The target is a DsrE family protein from Actinomycetes. The site is a patch of helical surface with its adjoining loops, and the binder is a nanobody. All structures and outcomes here are computed, not measured, with each effect judged by comparing predicted interfaces.

Target sequence: MAAVIERRTWDVLVVLTAPPHTTDALTTVIRLAQAVLARDGSIRIWACGYNTMLTQNSLGETKPADLRGPADPAPTAATLIRRLLTDHKGQLGWIACTACSSERGARDHLPEVRLRSDARLAATIAAARRTVYIGGA

Starting nanobody: EVQLVESGGGLVKPGGSLRLSCAASGFTFSSYAMAWFRQAPGKEREFVSKIGRSGRTFYADSVKGRFTISRDNAKNSLYLQMNSLRAEDTAVYYCARFDFKLYLGLNIWGQGTLVTVSS

Predicted complex (target, then binder):
Amino acid sequence: MAAVIERRTWDVLVVLTAPPHTTDALTTVIRLAQAVLARDGSIRIWACGYNTMLTQNSLGETKPADLRGPADPAPTAATLIRRLLTDHKGQLGWIACTACSSERGARDHLPEVRLRSDARLAATIAAARRTVYIGGA
Amino acid sequence: EVQLVESGGGLVKPGGSLRLSCAASGFTFSSYAMAWFRQAPGKEREFVSKIGRSGRTFYADSVKGRFTISRDNAKNSLYLQMNSLRAEDTAVYYCARFDFKLYLGLNIWGQGTLVTVSS
Repeated sequence: MAAVIERRTWDVLVVLTAPPHTTDALTTVIRLAQAVLARDGSIRIWACGYNTMLTQNSLGETKPADLRGPADPAPTAATLIRRLLTDHKGQLGWIACTACSSERGARDHLPEVRLRSDARLAATIAAARRTVYIGGA
Repeated sequence: EVQLVESGGGLVKPGGSLRLSCAASGFTFSSYAMAWFRQAPGKEREFVSKIGRSGRTFYADSVKGRFTISRDNAKNSLYLQMNSLRAEDTAVYYCARFDFKLYLGLNIWGQGTLVTVSS
């Protein structure tokens, strides 16, 4: 079988495996993406593991209101990621691993997210000028 | 006062061409990435093209090869050359200035200019 060939080169790929609820990895990834985008670069995120939960439609648009303070709820991770993808189409991409999604029942991703099996990971890495791994402990 | 004013829309037959302009004022134009978005009736606003401060360009797949974004920093102007127009390109086209704030996305839009592609 012929290898899967990416038709386009990207400046940065982030392979994100760090758990989102025990680390600040999402904030780090978004800050890196913002820095790349500000320099007119292109960047994709390959979300692995529990990071496949970040882009679920079921998260809604805002977090629950803070019971102690004003009703000024912060956006969910899905809302932030969707806004970035919408505003930087062609420059920012988000890939959710199919196997990791299935294992967690994360079946309802934002329409802007691409689903790929891990068989595509090597080609995705080869299509990037730089690959950054953000793993967890 | 930041303002973005689009112009150049109109009615055109399929296969035709149009050139959109956006006049910017009230900010240092050359310091910002600029974009075109469009919104068809009953649909969400969608990304069309972006040009960075460096002049690097980005396009939605649906317009790549047909549309060309450009900027003239001396005239504070953004342009979109639209060739080989199709019925699905019918939309209100908006000029936009990017801010790279984490939570807010784009923050300044023009009024829009209508492009209709029809026989």

Numbering runs sequentially along each chain, without an antibody scheme. Each mutant is built on and compared with the template, meaning the best design so far.

The first mutant combines R to Y at position 56 in CDR2 with L to V at position 102 in CDR3. R56 forms a salt bridge with target D11 and hydrogen-bonds to the backbone of target D40, while L102 rests against target I30. After these substitutions, the binder is predicted to bind more loosely. No reliable pose emerges, so the lost charge pair is only a suspect, and neither change is kept.

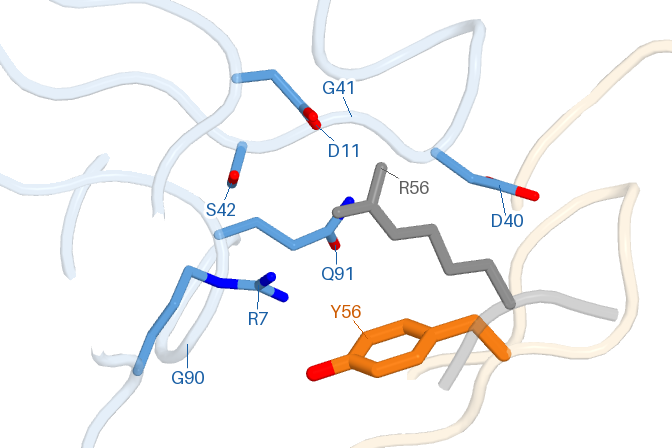
R to Y at position 56 near target D11 and D40, with the old side chain gray, the new one orange and target residues blue. Each close-up shows one of several predicted models, with close polar atoms joined by dashes; the text goes by what most predictions agree on, which may be fewer bonds.

Next come G to P at position 52 in CDR2 and Y to F at position 103 in CDR3. G52 grazes target D40, and Y103 lies against target L80. The predicted direction for binding is downward. The complex cannot be modelled with confidence. Proline may strain the loop, or the tyrosine hydroxyl may matter, but this pair cannot separate the two.

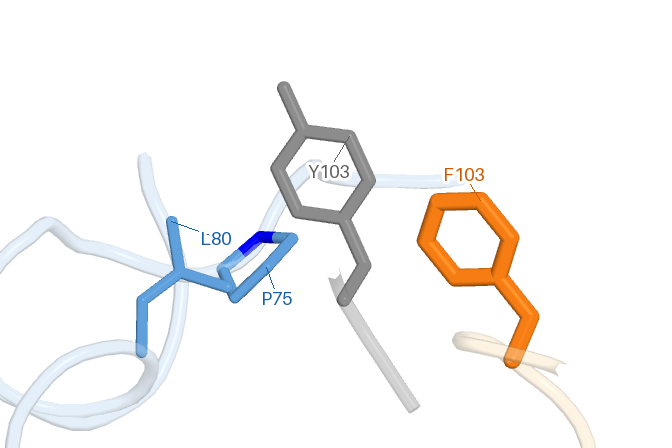
Y to F at position 103, laid onto the template's pose, with target P75 and L80.

F to L at position 100 replaces a CDR3 ring that contacts target Q34, L37, A38 and H88. From what the model says, this likely has little effect on binding. Leucine keeps only the A38 contact, so the contacts don't explain the tolerance. The template retains phenylalanine.

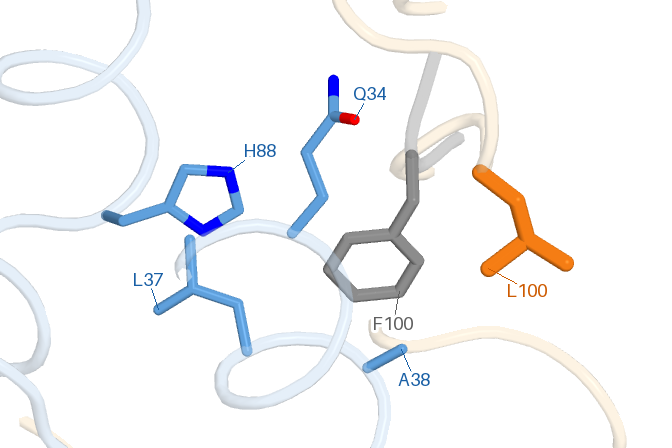
F to L at position 100, with target Q34, L37, A38 and H88.

G to N at position 52 changes only the glycine beside target D40. With asparagine there, the binder is expected to hold more loosely. Its placement becomes uncertain, perhaps because the loop needs glycine's small size or backbone freedom.

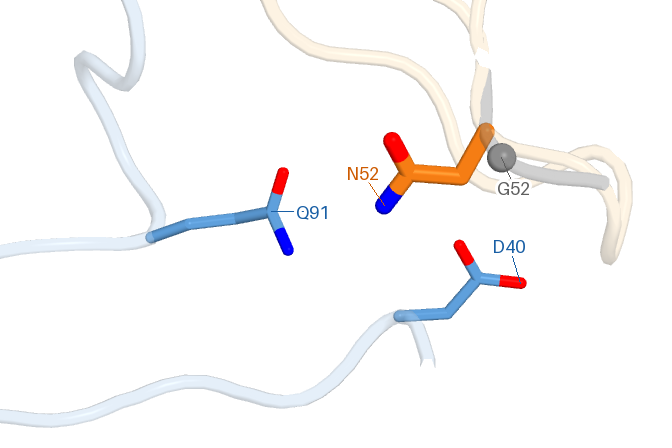
G to N at position 52, with target D40 and Q91.

F to Y at position 100 adds a hydroxyl to the ring facing target Q34, L37, A38 and H88. Predicted binding moves sharply upward. Tyrosine still sits against L37, A38 and H88, and now hydrogen-bonds to H88 in place of binder K50. Binder L104 gains contact with target L84, although some packing elsewhere is lost. The hydroxyl probably suits the histidine at the edge of this nonpolar patch. This mutant becomes the template.

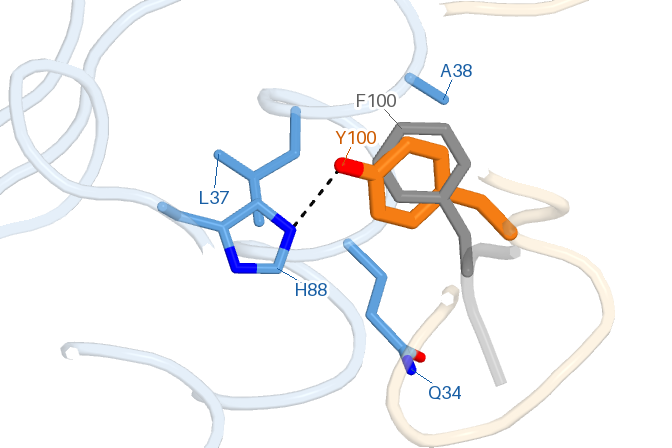
F to Y at position 100, with target Q34, L37, A38 and H88.

L to Y at position 102 alters a residue whose backbone now hydrogen-bonds to target Q34. According to the model, the substitution likely enhances binding. The tyrosine only brushes Q34, so direct contacts offer no explanation. Y102 is carried forward alongside Y100.

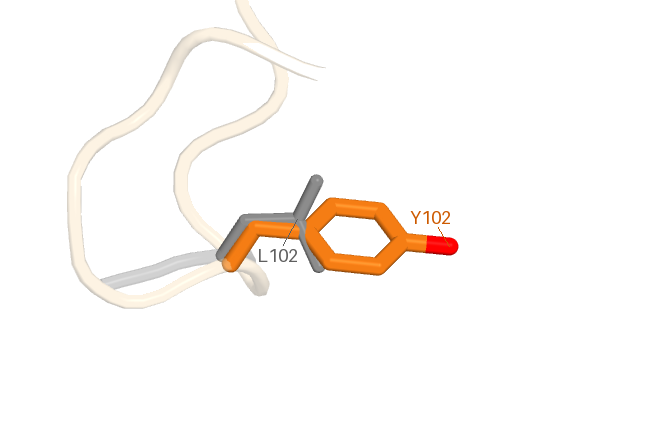
L to Y at position 102, with no target residue close enough to be drawn.

F to I at position 98 in CDR3 removes a ring that leans on target H88. After this change, the binder is predicted to bind far more loosely. Isoleucine hardly reaches H88, and binder L106 loses contact with target D87. New hydrogen bonds from binder K50 and N107 apparently cannot replace a broad ring against the histidine.

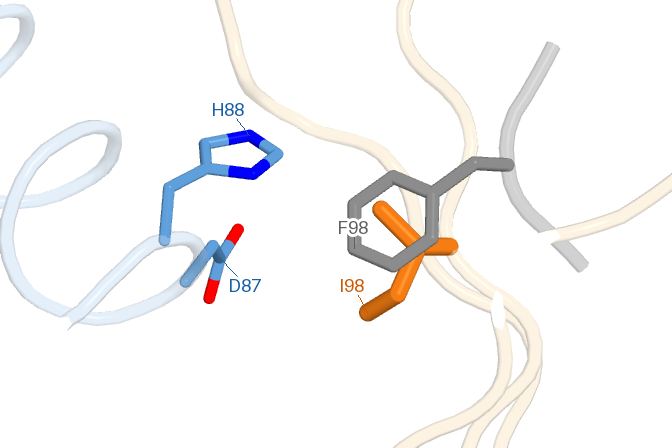
F to I at position 98, with target D87 and H88.

Another mutant pairs Y to M at position 100 with L to D at position 106, both in CDR3. Y100 covers target Q34, L37 and A38 and bonds to H88, while L106 touches target D87. For modelled binding, the direction is steeply downward. Methionine keeps much of the packing but lacks the hydrogen bond, and D106 finds no steady partner. Both the missing hydroxyl and repulsion from target D87 are plausible causes.

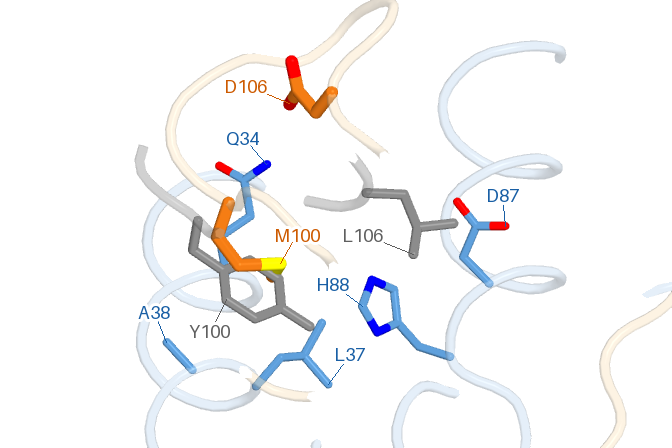
Y to M at position 100 and L to D at position 106, with target Q34, L37, A38, D87 and H88.

Now take F to Y at position 58 in CDR2 with L to P at position 104 in CDR3. F58 contacts target Q91, and L104 contacts target R83 and L84. The model suggests that the pair likely enhances binding. Y58 hydrogen-bonds to the backbone of target D40 and lies across S42, G90 and Q91. P104 keeps leucine's partners, while binder Y103 gains a hydrogen bond to the backbone of target L80 and contact with L84. The hydroxyl may anchor CDR2 and proline may stiffen CDR3, but neither is tested alone. Both enter the template.

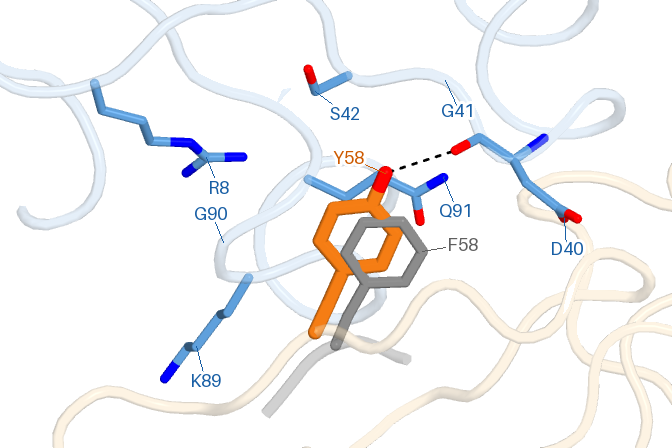
F to Y at position 58, with target D40, S42, G90 and Q91.

R to N at position 53 shortens a CDR2 residue that hydrogen-bonds to the backbone of target A38 and, through its own backbone, to target D40. Afterward, the binder is expected to bind much more loosely. Asparagine makes neither bond, and the salt bridge from binder R56 disappears, as do the bonds from Y58 and Y103 to the target backbone. Arginine's reach may help seat the whole loop.

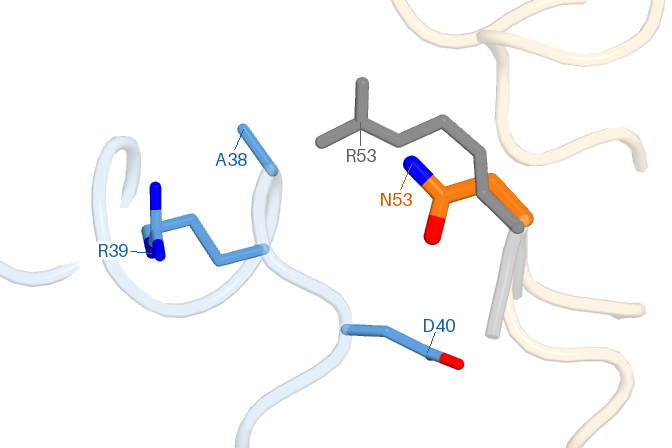
R to N at position 53, with target A38, R39 and D40.

R to H at position 53 comes with Y to L at position 58. R53 bonds to target A38 and D40, and Y58 to the D40 backbone. Predicted binding heads strongly downward. Histidine preserves arginine's hydrogen bonds, while leucine touches target G90 and Q91 but loses D40 and S42. Binder R56 also ends up near the like-charged target R8. The cost could come from losing tyrosine's bond, arginine's charge beside acidic D40, or both.

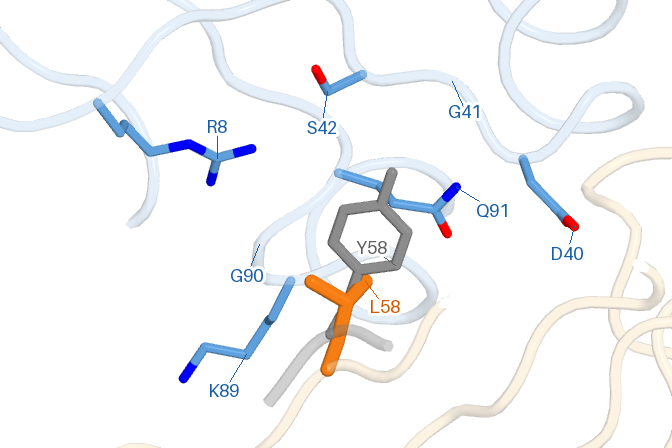
Y to L at position 58, with target D40, S42, G90 and Q91.

F to V at position 98 puts a small branched side chain where the ring now meets target D87 and H88. From what the model says, this likely diminishes binding greatly. There is no trustworthy pose to inspect, but together with isoleucine, the result suggests that hydrophobicity alone is insufficient here.

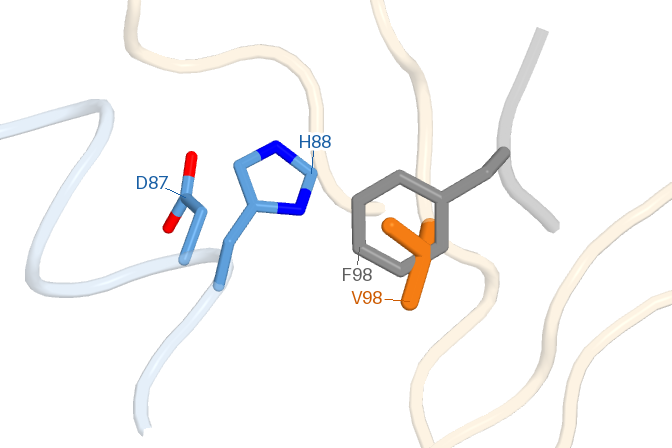
F to V at position 98, with target D87 and H88.

G to V at position 52 adds bulk where glycine just skims target D40. With valine in place, the binder is predicted to hold far more loosely. Valine packs against D40, but binder R56 loses its salt bridge and Y58 its hydrogen bond. The added side chain seems to displace its neighbors.

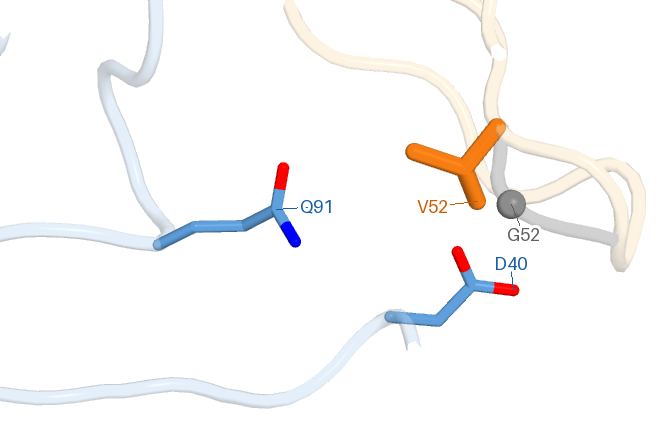
G to V at position 52, with target D40 and Q91.

G to Y at position 52 and R to K at position 56 change both the glycine beside target D40 and the arginine paired with target D11. The computed direction for binding is sharply downward. Y52 reaches target L37, A38, D40 and Q91, but the pose shifts, binder R53 loses its hydrogen bonds, and K56 makes no salt bridge. Crowding by tyrosine and lysine's shorter reach may both contribute.

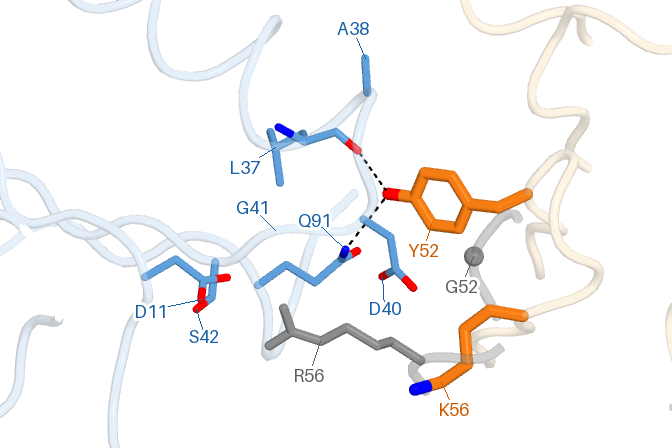
G to Y at position 52 and R to K at position 56, with target D11, L37, A38, D40 and Q91.

Y to L at position 103 replaces a residue that spans target I30, Q34, L80 and L84 and bonds to the L80 backbone. By the model's account, this likely diminishes binding a great deal. Leucine retains only a glancing contact with Q34. It cannot supply the hydrogen bond and is probably too short to bridge the helices.

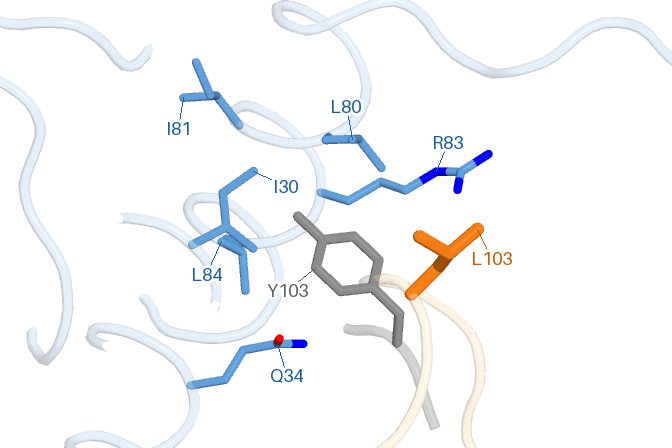
Y to L at position 103, with target I30, Q34, L80 and L84.

The best design overall carries F to Y at positions 58 and 100, L to Y at position 102 and L to P at position 104. It is predicted to bind far better than the start, with a confidently modelled interface.

Final nanobody: EVQLVESGGGLVKPGGSLRLSCAASGFTFSSYAMAWFRQAPGKEREFVSKIGRSGRTYYADSVKGRFTISRDNAKNSLYLQMNSLRAEDTAVYYCARFDYKYYPGLNIWGQGTLVTVSS

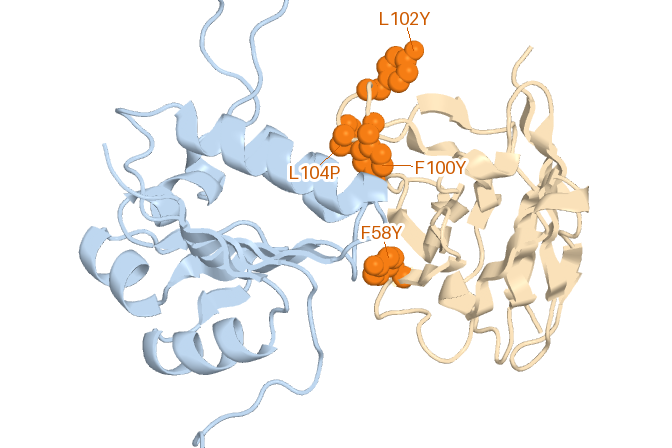
The whole final complex, with the target pale blue, the binder pale orange and side chains that differ from the start as orange spheres.

Against this target, the predictions favor aromatic CDR3 side chains over the helices: phenylalanine at 98 against target D87 and H88, tyrosine at 103 reaching target L80, and tyrosine at 100 bonding to target H88, the clearest single gain. Tyrosine at 102 also helps, for no evident reason. Around target D40 and D11, they favor long, positive hydrogen-bond donors, with arginine at binder position 53 and, on less direct evidence, at 56. Tyrosine at 58 and proline at 104 are supported as a pair. They argue against replacing glycine at 52 or trading the rings at 98 and 103 for smaller aliphatic side chains, even when new contacts appear in exchange.